Biochemist: What is the starting design, and how does it sit on its target?

The target, a bacterial ketosteroid isomerase-like protein: MNKQVVFYFAGAINSHDVDRICSMMTEEHTFVDAHGNRVEGRDKMKAGWNAYFQLFPDYHIELTDIFENNGTVAAFGFAGGTYKGYKTPNNQNYWRLPAAWKAIVEDGKIKLWQVYADTKVVFEVMGKNG

The starting binder: NSSSSEEEEEIAERAARRLFFRLLLLIMNLAADSDDDEDDDRIIEEAVDLIHRLIHDFYRAAREEARAEQ

In silico complex, binder last:
């Protein structure tokens, strides 16, 4: 079931195992962030996930509800992390926000991973870190 | 309760979002072109540090520009 593929993908994300995350993507994987920026290609996303986990070493997602229709999966929950700021490591940089994801599953792999969230709190944390 | 101050912060936040993702995309392209995993790790680490510095500098510059226009 395509919901199960998305559940396992979230598990790979939460493990910070970038090789496993990428093994679950199609080669022409598309990521769309909460601002509409698109990243195309599994190889680019390998570097992107590595960089993201360095910025937020405890990044995690929590899927509370998940629905599917044909090859499309809608997931809802929360995302959170702590911004590892330049020379300012403390929990005051923690952020958590409600989020949703749209996934397209093709042949048991993630073809699209699109995030829906208001990221204001993340950039507030990054801007205040000093 | 200055609306000018709130507008300045919104402009800076929007600009920081664009800068962040453009820098991240550049990092991904540089790392994807590398054949050496150790070079990839170093590129990503240095670039993350650069992202942090540029984001903070950009917020500071945007606020200074808004003040100068007063």
């Amino acid at each position: 079931m395509n919901k199960q593929v998305v559940f396992y993908f979230a598990g790979a994300i939460n493990s910070h195992d970038v090789d496993r995350i990428c093994s679950m993507m199609t080669e022409e994987h598309t990521f769309v962030d909460a601002h509409g920026n698109r990243v195309e290609g599994r190889d680019k996303m390998k570097a992107g996930w590595n960089a993201y986990f360095q910025l937020f070493p405890d990044y995690h997602i929590e899927l509370t509800d998940i629905f599917e229709n044909n090859g499309t999966v809608a997931a809802f929950g929360f995302a959170g992390g702590t911004y590892k700021g330049y020379k300012t490591p403390n929990n005051q940089n923690y952020w958590r926000l409600p989020a949703a994801w749209k996934a397209i599953v093709e042949d048991g792999k993630i073809k699209l991973w699109q995030v829906y969230a208001d990221t204001k709190v993340v950039f507030e944390v990054m801007g205040k870190n000093g | 309760n200055s609306s000018s101050s709130e507008e300045e912060e919104e402009i800076a936040e929007r600009a920081a979002r664009r800068l962040f993702f453009r820098l991240l995309l550049l990092i991904m392209n540089l790392a994807a072109d590398s054949d050496d995993d150790e070079d990839d790790d170093r590129i990503i680490e240095e670039a993350v540090d650069l992202i942090h510095r540029l984001i903070h500098d950009f917020y500071r510059a945007a606020r200074e520009e808004a003040r100068a226009e007063q």

Structural biologist: It is a 70-residue minibinder with two helices and no convincing placement on the target. All structures and outcomes here are computed, so real binding may differ.

Biochemist: Take F21L/R53G/H56M, spanning both binder helices, with no known contacts to lose. Is predicted binding diminished?

Structural biologist: Yes, diminished, and the binder remains unplaced. Glycine may destabilise helix 2, but there are no contacts to explain the result.

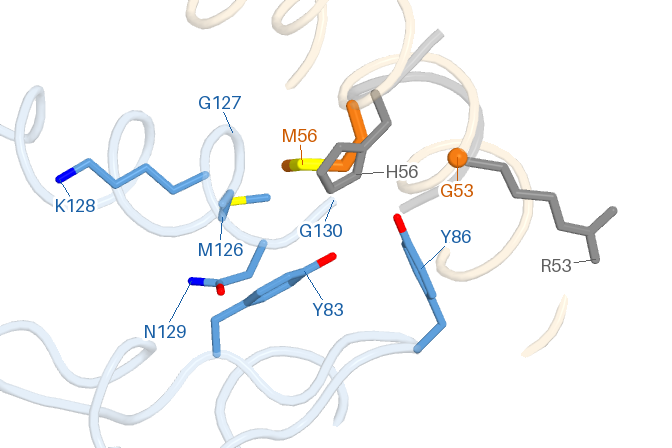
Binder replacements H56M and R53G near target Y83, Y86 and M126, with old side chains gray, new ones orange and target residues blue. Only one of the repeated predictions is pictured each time, with dashes for its possible hydrogen bonds; some don't hold up in repeat predictions, and the text doesn't count them.

Biochemist: How does F21K/I44T/R53F, again at positions without established partners, affect recognition?

Structural biologist: Predicted recognition suffers. No reliable pose emerges, so the cause is unclear.

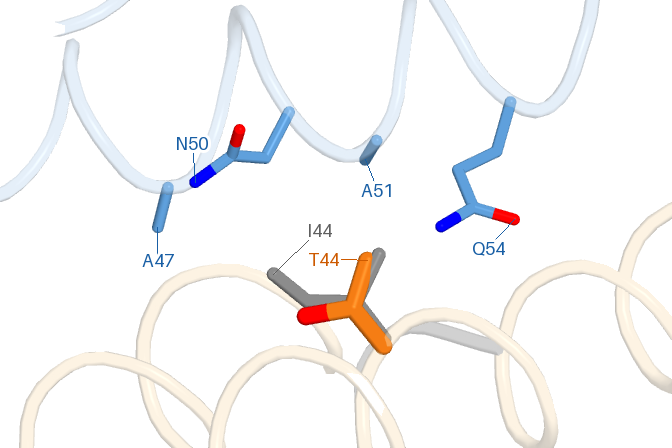
Binder I44T near target A47, N50, A51 and Q54.

Biochemist: E10Q/I55Y removes a charge from helix 1 and adds a ring to helix 2, neither at a known contact. Stronger or weaker?

Structural biologist: Weaker, as modelled. The placement is still too uncertain to say why.

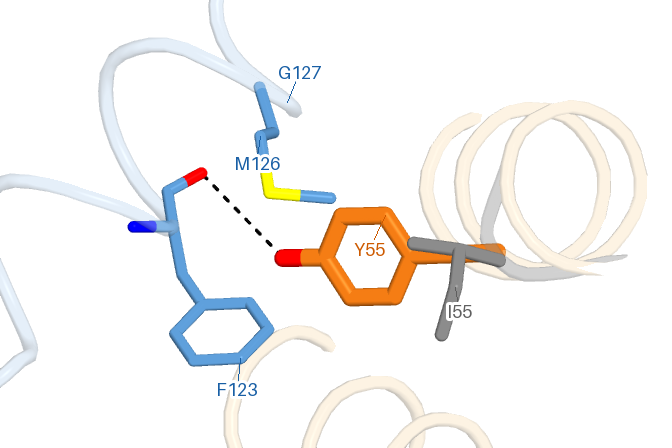
Binder I55Y near target F123, M126 and G127.

Biochemist: Claim: V48E/Y59L, replacing helix 2 residues with no defined contacts, makes a better binder. Agree or disagree?

Structural biologist: Disagree; it is predicted to bind worse, again without a dependable pose to interpret. The starting design remains the running best.

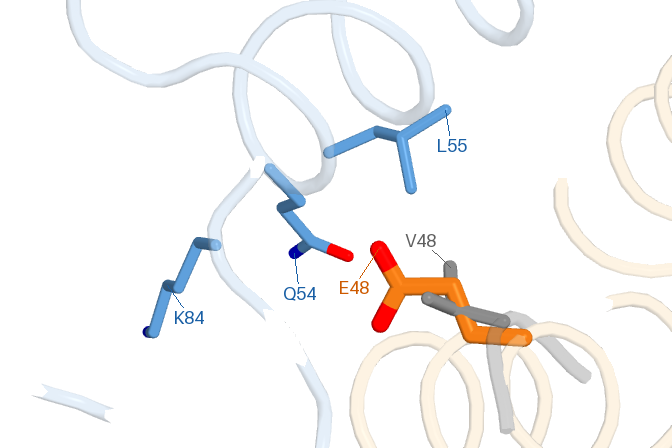
Binder V48E near target Q54, L55 and K84, with the old binder laid onto the new pose.

Biochemist: I44V/H52F also alters helix 2 residues without known partners. Would swapping to it improve our hit?

Structural biologist: Yes, a predicted improvement, and we carry it forward. The binder now has a credible pose. Its V44 rests against target A47, N50 and A51, while F52 meets L55 and the loop from Y83 to Y86. A side chain greasier than histidine plausibly suits that leucine and those tyrosines, though either replacement could be responsible.

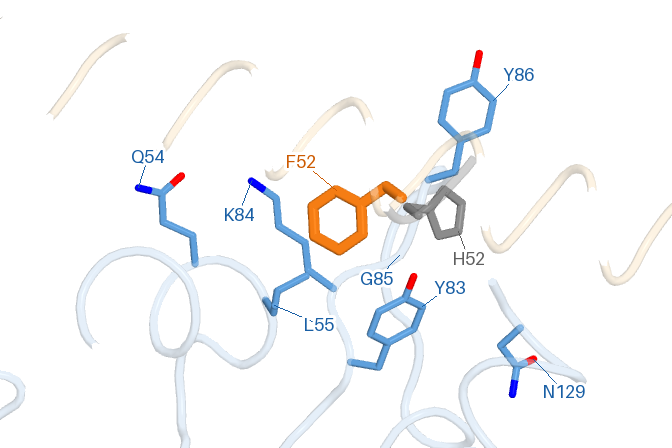
Binder H52F beside target L55, Y83, K84, G85 and Y86.

Biochemist: Next is F52L alone, changing that ring against target L55 and the loop. Is binding diminished?

Structural biologist: No; it is predicted to be enhanced, making this the running best. L52 keeps the same partners, and binder F20 gains contact with target F56. The site apparently needs no aromatic ring, and the smaller leucine may let the helices settle more closely.

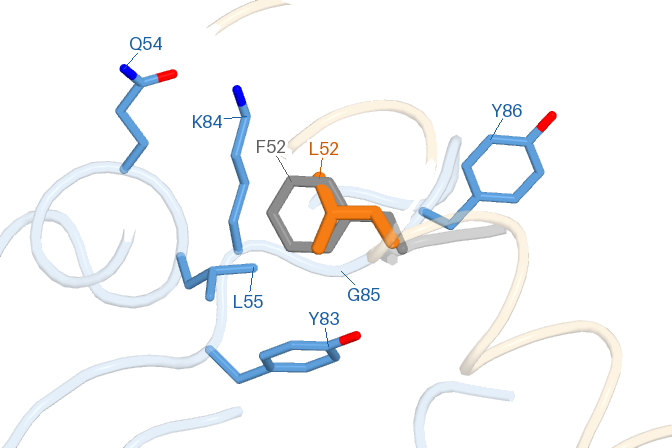
Binder F52L beside target L55 and the loop from Y83 to Y86.

Biochemist: In helix 1, E13 forms a salt bridge with target K120, R17 lies against H35 and F123, and N29 hydrogen-bonds to K44. What does E13W/R17H/N29Q do to recognition?

Structural biologist: It suffers badly in the prediction, and the pose becomes unreliable. Tryptophan cannot form the salt bridge, histidine has less reach than arginine, and glutamine may misplace the hydrogen bond. Any of these could contribute.

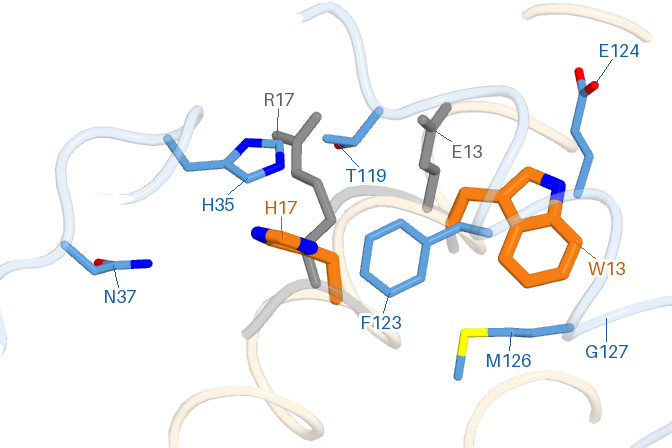
Binder R17H and E13W near target H35, F123 and E124.

Biochemist: E13D/L52Q shortens the acid paired with target K120 and puts a polar group against L55 and the loop. Stronger or weaker?

Structural biologist: Weaker, by prediction. D13 keeps the salt bridge, but Q52 loses K84 and G85. Binder F21 gains target D33, while F20 leaves F56 and M28 leaves A47. I suspect the polar amide fits this greasy site poorly, although the aspartate may share the blame.

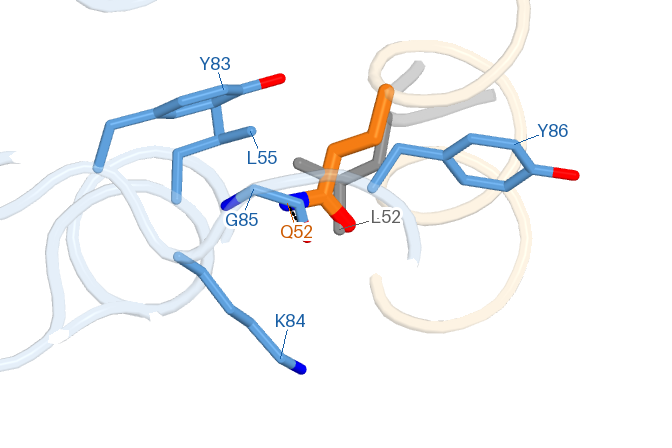
Binder L52Q beside target L55, Y83 and Y86.

Biochemist: Binder E45 only grazes target Q54, while H56 sits against Y86 and G130. Claim: E45T/H56F beats the running best. Agree?

Structural biologist: Disagree; it is expected to bind far worse, with no trustworthy placement. Phenylalanine lacks histidine's hydrogen-bonding groups, which may matter beside a loop, and threonine is less comfortable in a helix than glutamate.

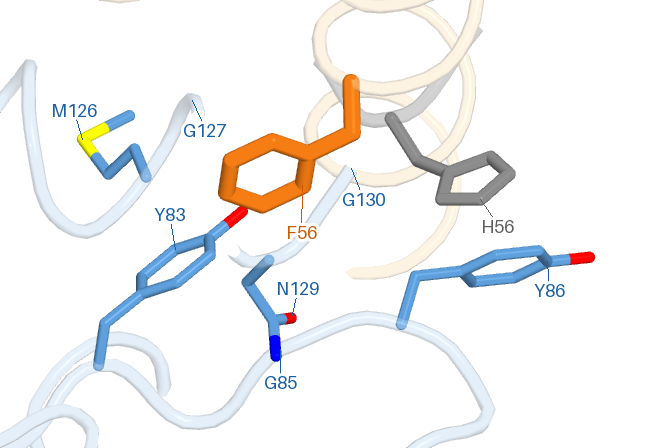
Binder H56F near target Y86 and G130, with the variant laid onto the earlier design's pose.

Biochemist: Binder L24 just brushes target A51 and L55, and F58 has no consistent partner. Would L24M/F58I improve our hit?

Structural biologist: Yes, a predicted improvement, and the new running best. M24 lies on target G48 and A51, while I58 makes no lasting contact. Binder I51 gains target L55, though F20 loses F56 and F123, and F21 loses V39. Flexible methionine may fit the shallow surface left by glycine and alanine, but F58I could help indirectly.

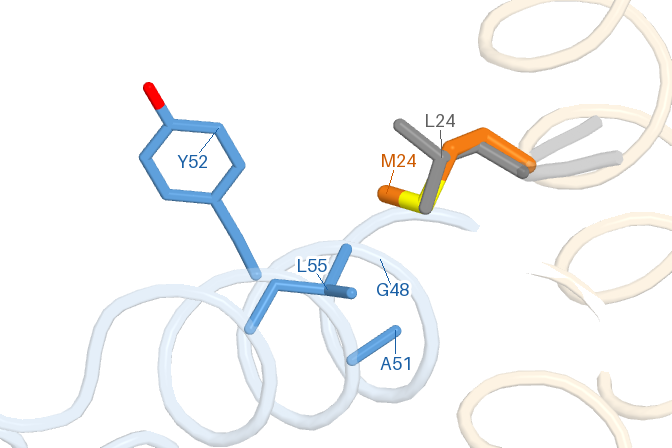
Binder L24M near target G48, A51, Y52 and L55.

Biochemist: Binder I55 touches target M126. Y59 covers M126 and G127 and hydrogen-bonds to the F123 backbone, while R63 bonds to the G127 backbone. Is binding diminished in I55V/Y59N/R63H?

Structural biologist: Yes, the predicted loss is large. V55 touches M126 and G130, and N59 bonds to the backbone of M126 and G127, but it no longer packs against M126, and H63 has no stable partner. Helix 1 contacts shift too. Shorter side chains probably cover this end of the target helix less well.

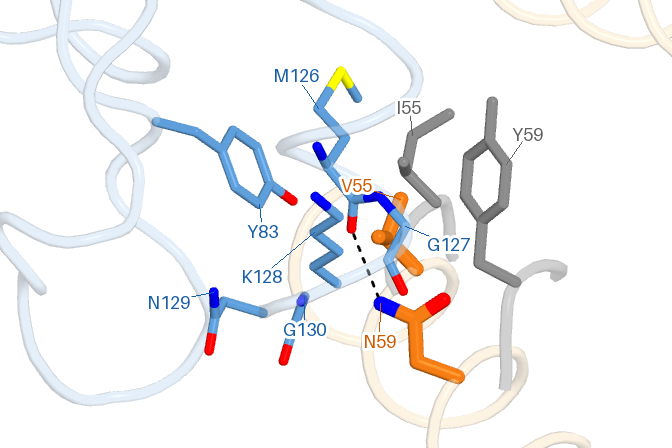
Binder Y59N and I55V near target M126, G127 and G130, with the old binder laid onto the new pose.

Biochemist: Binder E13 now touches target F123 as well as pairing with K120, and I55 still meets M126. Help me understand the effect of E13R/I55V on recognition.

Structural biologist: Predicted recognition suffers greatly. R13 lies against F123 and E124 but brings a positive charge near K120. V55 retains M126; elsewhere, binder M28 regains target A47 and A16 loses F123. Repulsion or the smaller valine might be costly, and this pair cannot separate them.

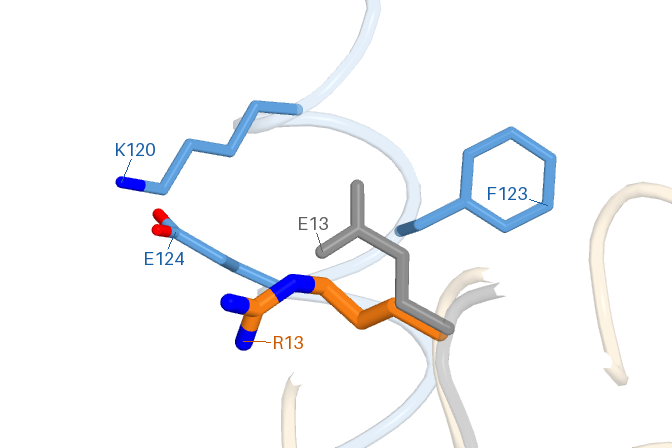
Binder E13R beside target K120, F123 and E124.

Biochemist: Binder R17 rests on target H35 and F123, M24 on G48 and A51, and D37 on nothing consistently. Is R17L/M24N/D37W stronger or weaker?

Structural biologist: Much weaker in the prediction, which no longer places the binder reliably. Leucine may lack the reach needed at 17, and asparagine offers a short polar group to a nonpolar patch. The tryptophan's role is unknown.

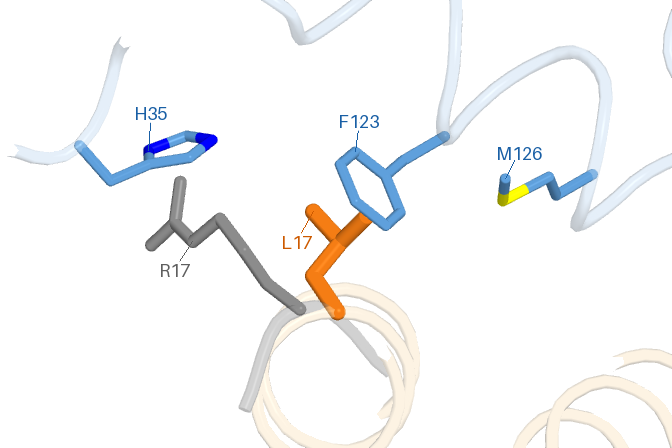
Binder R17L near target H35, F123 and M126, with the variant laid onto the earlier design's pose.

Biochemist: M24Y/V48L enlarges both the methionine over target G48 and A51 and the valine against A51, Q54 and L55. Claim: it is a better binder.

Structural biologist: Disagree; predicted binding is far worse, and the pose is uncertain. Both positions face A51, so extra bulk may hold the binder off that helix.

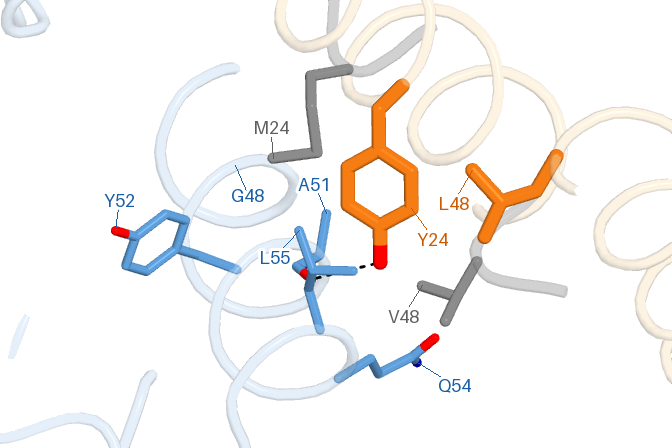
Binder M24Y and V48L near target G48, A51, Q54 and L55.

Biochemist: Would H56M/R63Q improve our hit? It replaces the histidine against target Y86 and G130 and the arginine bonded to the G127 backbone.

Structural biologist: No, a major predicted setback, without a dependable pose. Methionine loses the polar ring, and glutamine may fall short of the backbone. Every variant altering either position has fared worse, though always with other replacements present.

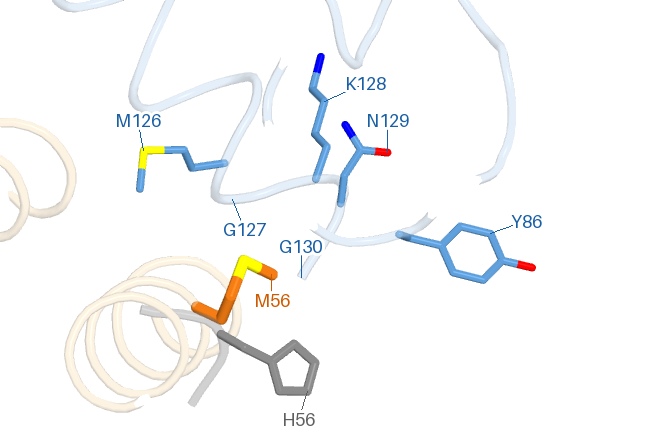
Binder H56M near target Y86, G127 and G130.

Biochemist: E13R/D40H/A47G changes the glutamate against target K120 and F123, plus two helix 2 residues without steady contacts. Is binding diminished?

Structural biologist: No; it is predicted to be enhanced, and we keep it. R13 lies along K120, F123 and E124 despite the like charge nearby. H40 reaches target K46, A47 and N50, while binder G47 has no regular partner. Binder F20, I27 and M28 gain target F123, A51 and A47 respectively, and A16 loses F123. Histidine may extend the interface usefully, though no replacement is isolated. E13R is evidently tolerable here, which casts more suspicion on I55V in the earlier pair.

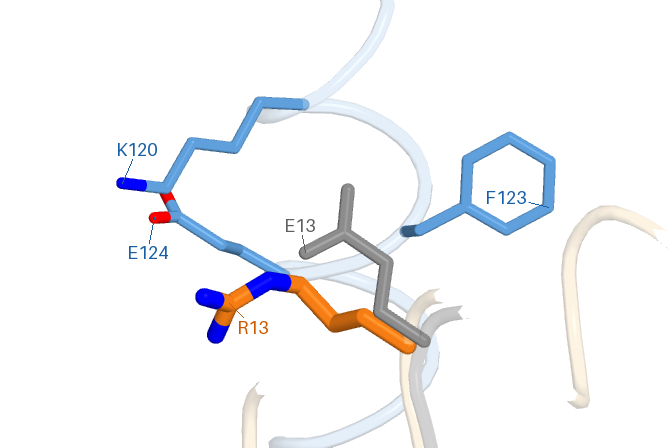
Binder E13R beside target K120, F123 and E124.

Biochemist: Which design is best overall?

Structural biologist: That last variant, carrying E13R/L24M/D40H/I44V/A47G/H52L/F58I relative to the start. Its predicted binding is far better, and its modelled interface is confident.

Its sequence: NSSSSEEEEEIARRAARRLFFRLMLLIMNLAADSDDDEDHDRIVEEGVDLILRLIHDIYRAAREEARAEQ

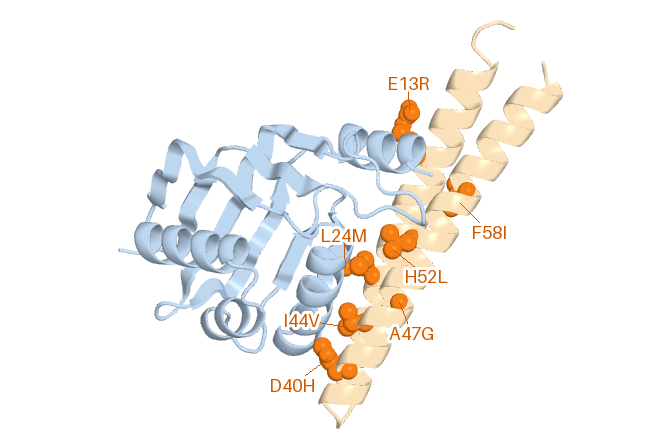
The final complex, with the target pale blue, the binder pale orange and side chains differing from the start as orange spheres.

Biochemist: So what does this target want from a binder?

Structural biologist: The predictions favor closely fitting nonpolar side chains along the target helix from A47 to L55: flexible methionines at binder 24 and 28, compact valines at 44 and 48, and F20 bridging target Y52 and L55 to F123 and M126. Leucine at binder 52 suits L55 and the loop from Y83 to Y86, and is the only gain traced to a single replacement.

Around target F123 to G130, they favor keeping binder R17 and I55 for packing, and H56, Y59 and R63 for backbone hydrogen bonds. At the other end, binder N29 bonds to target K44 and H40 lies against K46. The salt bridge from binder 13 appears dispensable.

Avoid polar amides at binder 24 and 52, extra bulk facing target A51, and shorter side chains at binder 17, 55, 59 and 63, remembering that these cautions come from variants with several replacements at once.